The target is a HIT domain-containing protein: MKTIFSKIINKEIKADIVYEDDDIIAFKDIYPAAPIHILFVPKKEIQNLAYATEDDLILLGKIQLAIAKVARDLGIDKEGYRVVSNIGDFGGQTVQQMHYHLLGGKKLGTKMD

The starting binder is a nanobody: EVQLVESGGGLVQPGGSLRLSCAASGRTDRTVAMGWYRQAPGKGRELVAGIYVVYGDKGYADSVKGRFTISRDNAKNTLYLQMNSLRPEDTAVYYCAFAKKYVDLPYPGGYDYWGQGTLVTVSS

Computed backbone of the complex, before any changes:
């Protein structure tokens, strides 16, 4: 069964896209946890960071740079933001497709659990 | 703070039909996904049918596709499962579940709220 993110990548479901290139799509979370909450998903189907290999070196770098670009475009680069990827059940991963959260637009707490 | 109550289970002969209901109460706003899951004795919970609320997209397990239909009534905060052409292998406790974040429909571990279940027995 396809994930919800696969369906957004394939345009089967319409999301509020803020960035897209050949390798990455980024869209707003439907119920954001912060004033800025954007999900970055590589178009290559990788379950999470634990399944990445050396072949993904450039892709992983591109994701980080795309996040930084979008944060700059949205004007949160000086104030700061948080980047999160959840890995596995204990890491709180609820969609089994690699994605990074960009959270910002307010002062975030420092709690990490 | 979401309570889910399933109803409509029972004993039915093979080939028969049942309609399950899941009444939701409490803080049901901002729900991302809803679904029906089942658990047969000695097995884990498995997807039967799910829906992404805002998007309207539905997913079904291969074993029930074409026989079961998920639907919802927003006015009544109720999720339904119409089960037709029932088979003995459909015998299970059926649970409804709600998630307030993105989830994979087949992955029950991502859901925040669960009902207590309703038993469906398909037997001669």

The site includes the target's helical I4, F5, K7, I8 and D89, strand residue F27, and loop residues such as M1, I13, I30 to P32 and Q93 to Q96. The binder, numbered sequentially rather than by an antibody scheme, meets it with all three CDR loops. Nothing here is measured in a laboratory: structures and effects on binding all come from a model. Each candidate adds mutations to the incumbent, the best design so far.

Is the D57Y/Y102V candidate predicted to bind more strongly? No, far more weakly, and it cannot be placed reliably on the target. In the starting design, D57 in CDR2 forms a salt bridge with target K7, while Y102 in CDR3 nestles among target I4, F5, D29, I30 and L39 and hydrogen-bonds to the I30 backbone. Tyrosine lacks aspartate's charge and valine lacks tyrosine's reach, so either mutation could be responsible.

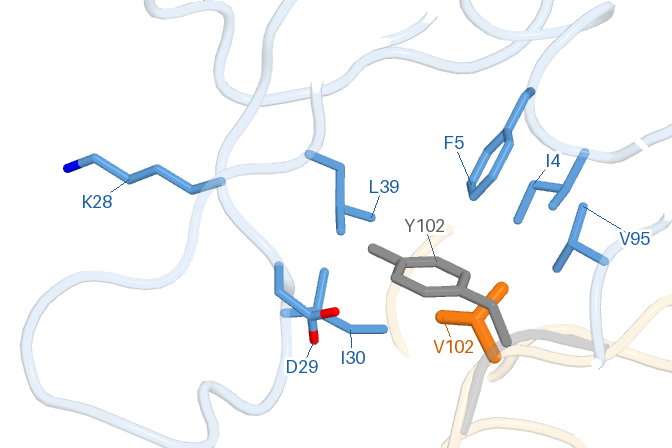
Y102V near target I4, F5, I30 and L39, with the old side chain gray, the new one orange and target residues blue. Here and below, any dashes link polar atoms that lie close in one sampled model; the discussion ignores those that don't recur across predictions.

May I ask whether Y102A/D104Y is good or bad news? Very bad news for predicted binding, with no dependable pose. Alanine would leave most of the space around position 102 empty. D104, also in CDR3, normally pairs backbone to backbone with target T94, lies against V95 and Q96, and hydrogen-bonds to the Q96 backbone, a close fit that a ring might disturb.

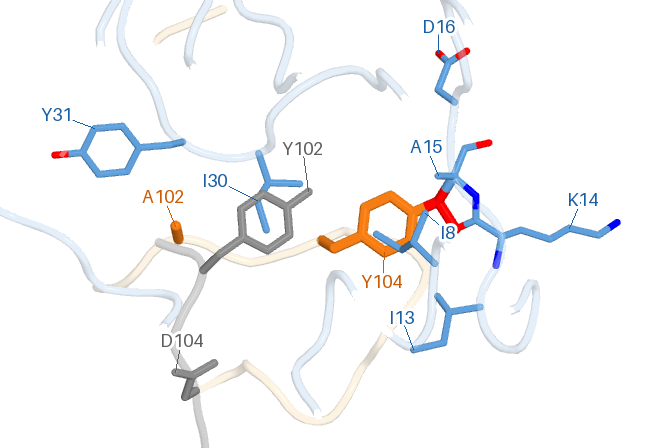
Y102A/D104Y, shown with target I8, I13, I30 and Y31.

Does G59L/Y102D favour binding or disfavour it? The prediction disfavours it heavily, and the placement becomes uncertain. Aspartate at 102 would bring a charge into largely hydrophobic surroundings, close to the target's own D29. G59 in CDR2 has no regular target contact, though replacing a glycine can alter a loop's shape.

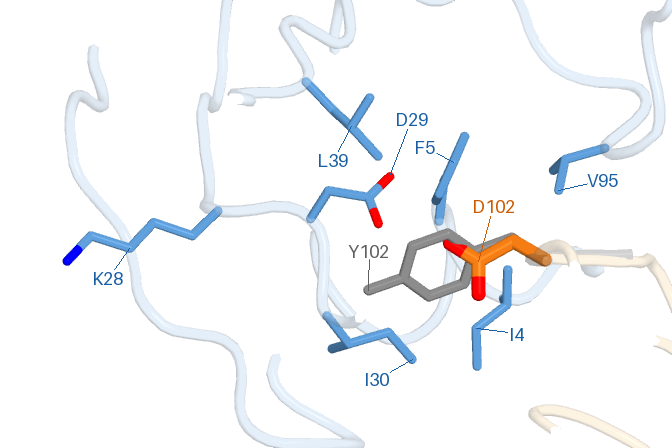
Y102D with target I4, F5, D29, I30 and L39.

Is Y102H/Y107E expected to bind more tightly? No, much more weakly, without a trustworthy pose. Histidine keeps a ring at 102, but a smaller, more polar one. Y107 in CDR3 hydrogen-bonds to target D89, and glutamate would plausibly repel that partner.

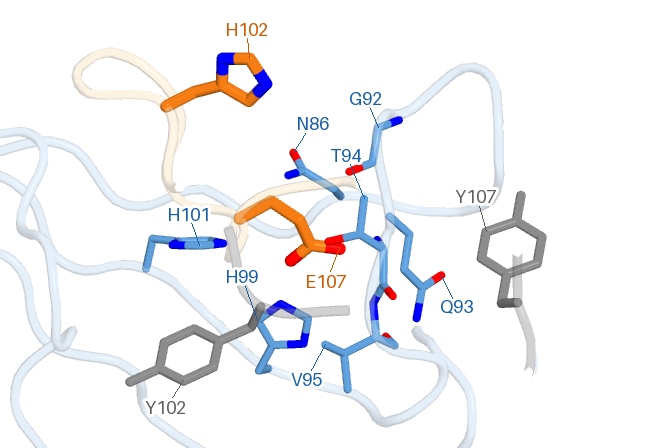
Y102H/Y107E, overlaid on the earlier pose, with target Q93, T94, V95 and H99.

And what news, if I may ask, does R30K/Y52P bring? Predicted binding falls sharply, and no clear arrangement emerges. R30 in CDR1 rests against target Y31, and Y52 in CDR2 against target I4. Lysine preserves the charge, whereas proline removes an aromatic ring and constrains the backbone. Proline is the likelier culprit, but the two are not tested apart.

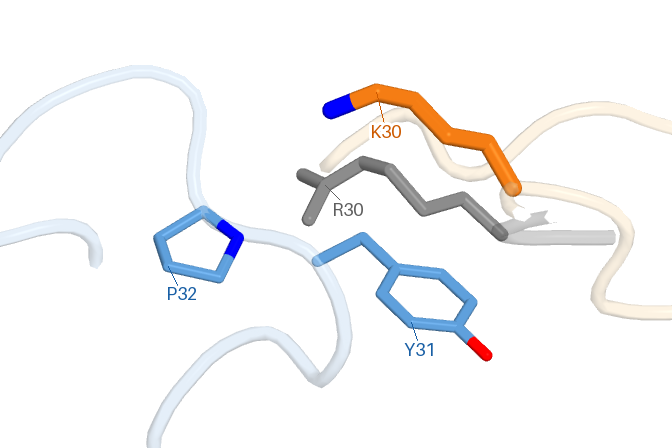
R30K, superimposed on the earlier pose, beside target Y31 and P32.

Does R30L/T31M help or hinder? It hinders predicted binding, although the complex keeps a defined pose. L30 still leans on target Y31, while M31 gives up threonine's faint touch there. Binder K100 now reaches Y31, but Y102 loses its hydrogen bond to the target I30 backbone. Mutations in CDR1 can apparently be felt in CDR3.

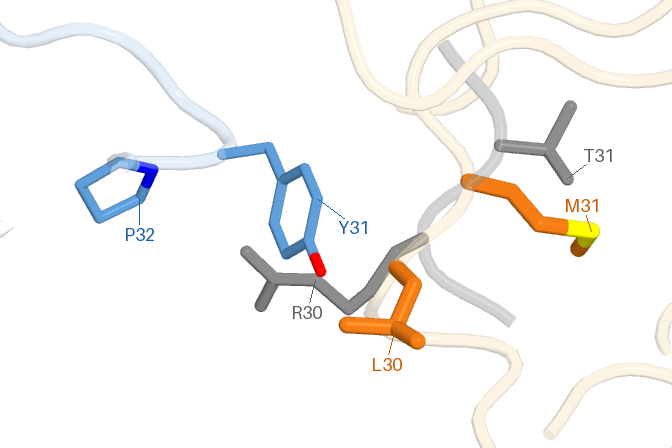
R30L/T31M next to target Y31 and P32.

Is R30D/D57Q predicted to hold the target more firmly? No, far less firmly, and its position is unresolved. Aspartate offers less surface than arginine to target Y31, and neutral glutamine cannot form the salt bridge with target K7. Both losses may matter.

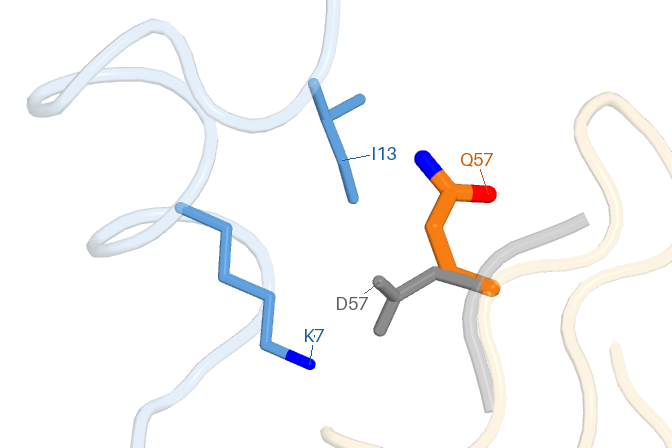
D57Q, laid over the earlier pose, with target K7 and I13.

Would you mind my asking whether D57Q/Y107M is welcome or unwelcome? Most unwelcome for modelled binding, again with no reliable placement. The bridge to target K7 is sacrificed, and methionine has no hydroxyl to offer target D89. Glutamine at 57 has now fared badly with different partners, which casts suspicion on it without isolating it.

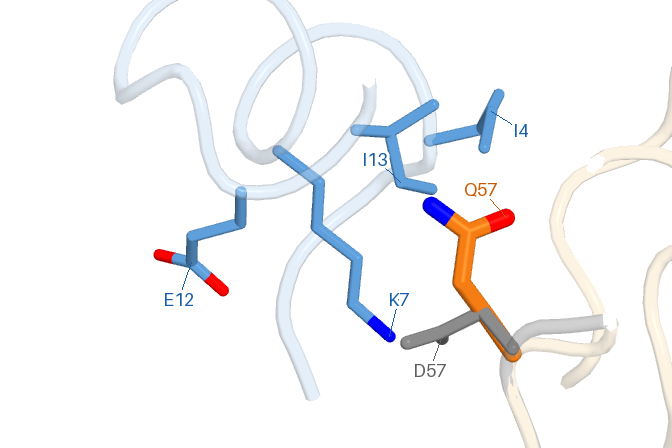
D57Q, set onto the earlier pose, near target I4, K7, E12 and I13.

Does Y102L/P106D favour binding or disfavour it? It greatly favours predicted binding, and this candidate becomes the incumbent. L102 gives up tyrosine's hydrogen bond to target I30, but lies against I4, F5 and V95 and keeps the backbone hydrogen bond to T94. Binder V103 now meets T94 too, while D106 only grazes target M1, where proline had rested.

Leucine may suit this hydrophobic patch by being nonpolar and longer than valine or alanine. Removing proline may also let CDR3 settle differently, so the credit belongs to the pair.

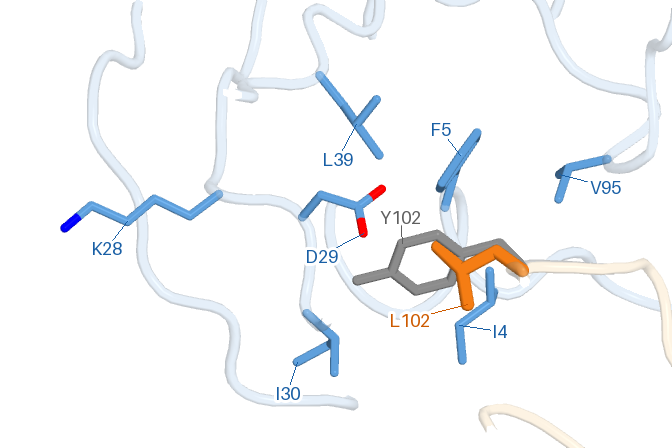
Y102L among target I4, F5, I30 and V95.

Is V32A/V103A predicted to bind more strongly than the new incumbent? Yes, and both mutations are carried forward. A32 in CDR1 still touches target Y31, and A103 in CDR3 still touches target T94. Binder T31 gains a backbone hydrogen bond to Y31, and binder Y55 reaches target I8. The smaller side chains perhaps let the loops sit closer.

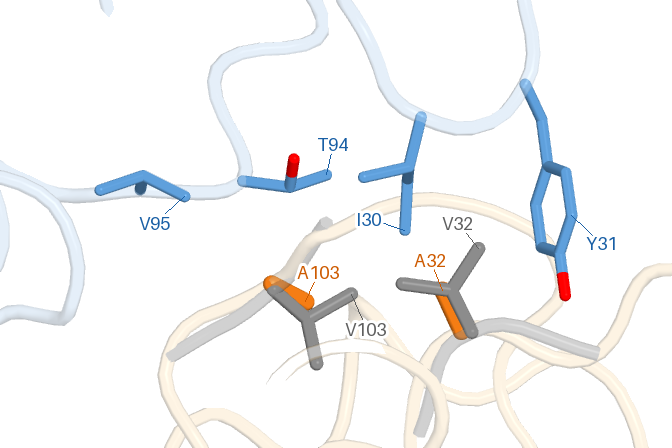
V32A/V103A with target I30, Y31, T94 and V95.

May I ask how the news runs for T31F/D57E? It is bad: predicted binding weakens. F31 retains the backbone hydrogen bond to target Y31, and E57 keeps the K7 salt bridge and I13 contact while also reaching target I4. The contacts do not explain this decline.

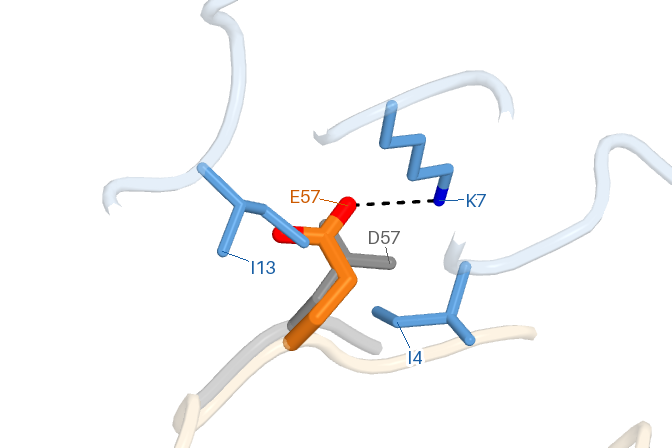
D57E alongside target I4, K7 and I13.

Does Y55E/A103Y work for binding or against it? Strongly against it in the prediction, which no longer settles on a pose. Y55 in CDR2 lies among target I4, I8, I13 and I30, an oily cluster poorly suited to glutamate. Tyrosine at 103 could also crowd target T94, where alanine fits.

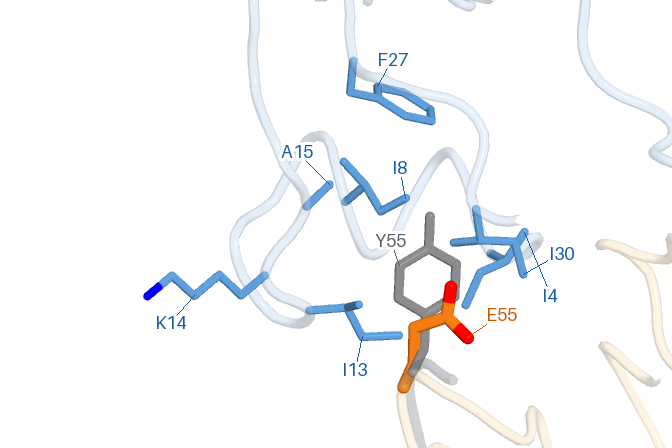
Y55E, overlaid on the earlier pose, among target I4, I8, I13 and I30.

Is T31I/D104F expected to bind more strongly? No, far more weakly, and its placement is doubtful. T31 bonds to target Y31 through its backbone, which isoleucine could in principle do too. Phenylalanine, however, has no polar group for the target Q96 backbone. Both aromatic replacements of D104 accompany large losses, suggesting that the spot suits something small and polar.

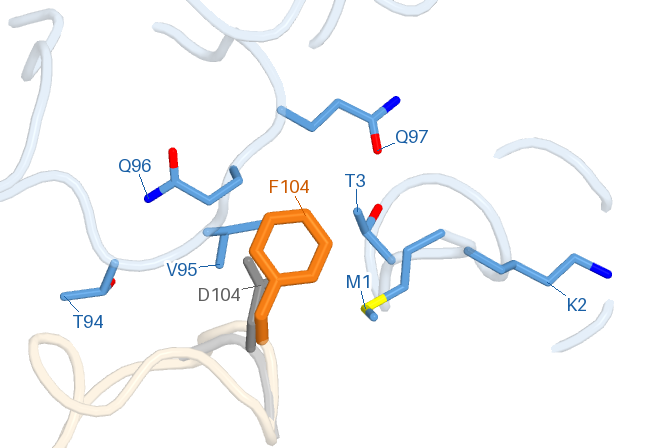
D104F near target T94, V95 and Q96.

If you don't mind the question, is G59D/Y107F good news or bad? Bad news for computed binding. F107 stays against target T94 but, lacking the hydroxyl, loses the hydrogen bond to D89. D59 loses glycine's glancing contact with target M1. The missing hydrogen bond is a plausible cause, though not an isolated one.

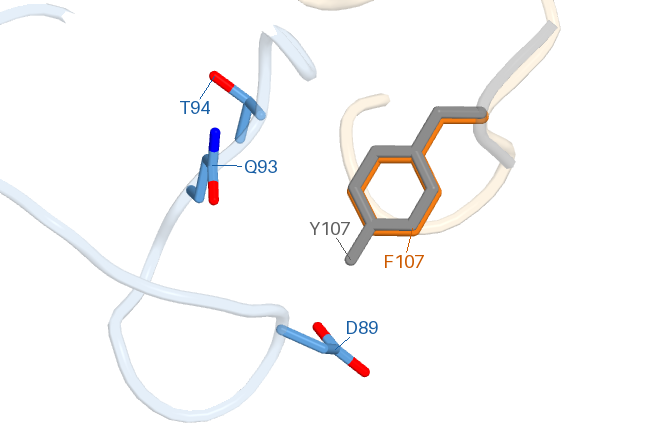
Y107F with target D89, Q93 and T94.

Does A33V/G109K favour binding or disfavour it? It favours predicted binding, and the candidate takes over as incumbent. Position 109 in CDR3 had no lasting target contact, but lysine there forms a salt bridge with target D89. Position 33 makes no regular contact before or after. The new charge pair is the visible explanation, though valine might help support CDR1.

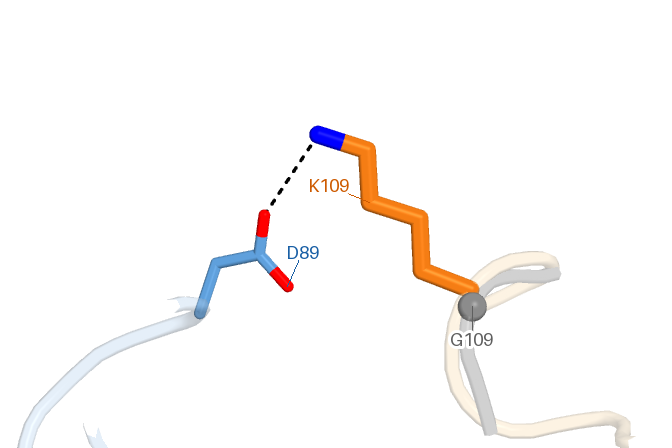
G109K beside target D89.

Is D57W/Y107H predicted to bind more strongly? No, more weakly. W57 still lies against target K7 and I13 but forms no salt bridge. H107 keeps a hydrogen bond to target D89 yet loses contact with T94. Each replacement preserves only part of the original residue's role, which may account for the drop.

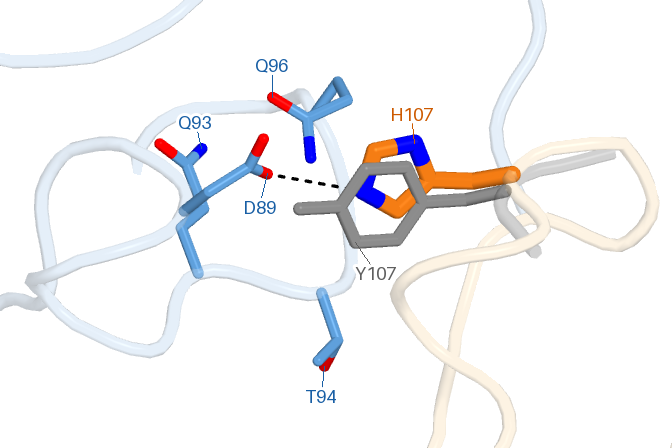
Y107H near target D89, Q93, T94 and Q96.

Might I ask whether A32I/V54P is good or bad news? Bad news, as modelled binding declines. I32 still touches target Y31, but P54 in CDR2 keeps only I30 where valine also met Y31. Binder K101 gains contact with target T94, while the T31 backbone hydrogen bond and the contact between Y55 and target I8 disappear. Both arrived with V32A/V103A, so renewed bulk at 32 may be undoing that fit, although proline could also reshape CDR2.

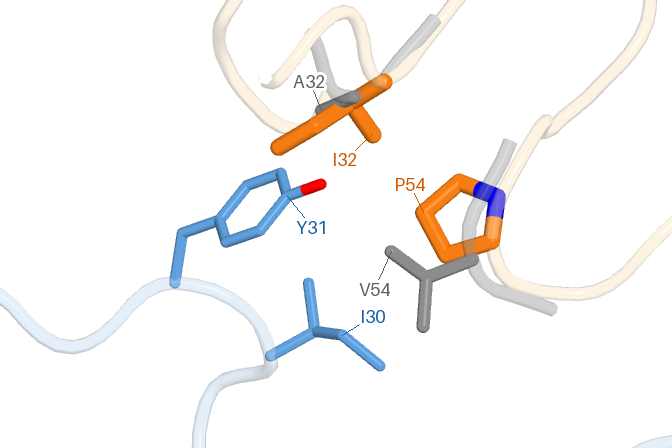
A32I/V54P beside target I30 and Y31.

The best design overall carries V32A/A33V/Y102L/V103A/P106D/G109K. It has a confidently modelled interface and is predicted to bind far better than the start: EVQLVESGGGLVQPGGSLRLSCAASGRTDRTAVMGWYRQAPGKGRELVAGIYVVYGDKGYADSVKGRFTISRDNAKNTLYLQMNSLRPEDTAVYYCAFAKKLADLDYPKGYDYWGQGTLVTVSS

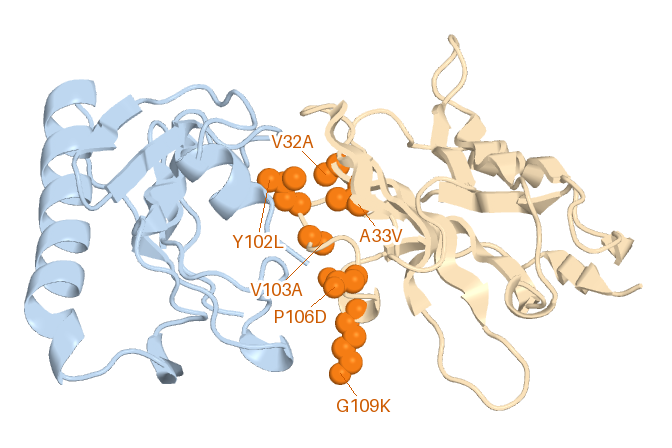
The final complex, with the target pale blue, the binder pale orange and side chains that differ from the start as orange spheres.

What, then, does this target want? Around its I4, I8, I13 and I30, the predictions favour hydrophobic cover from binder Y52, V54, Y55 and L102, the last of which rests against I30 in the final model. Along target T94 to Q96, they favour backbone hydrogen bonds from positions 102 and 104, with a small residue at 103 and aspartate at 104. Target Y31 suits a compact A32, the T31 backbone and R30, which finally also hydrogen-bonds to the backbone of Y31 and P32. Charges are best matched, with D57 facing target K7, and K109 joining the Y107 hydroxyl at target D89.

The predictions discourage acidic residues at 55, 102 and 107, aromatic bulk at 103 and 104, proline at 52 or 54, and replacing D57. Because every mutation is tested with a partner, these preferences remain inferences from computed pairs.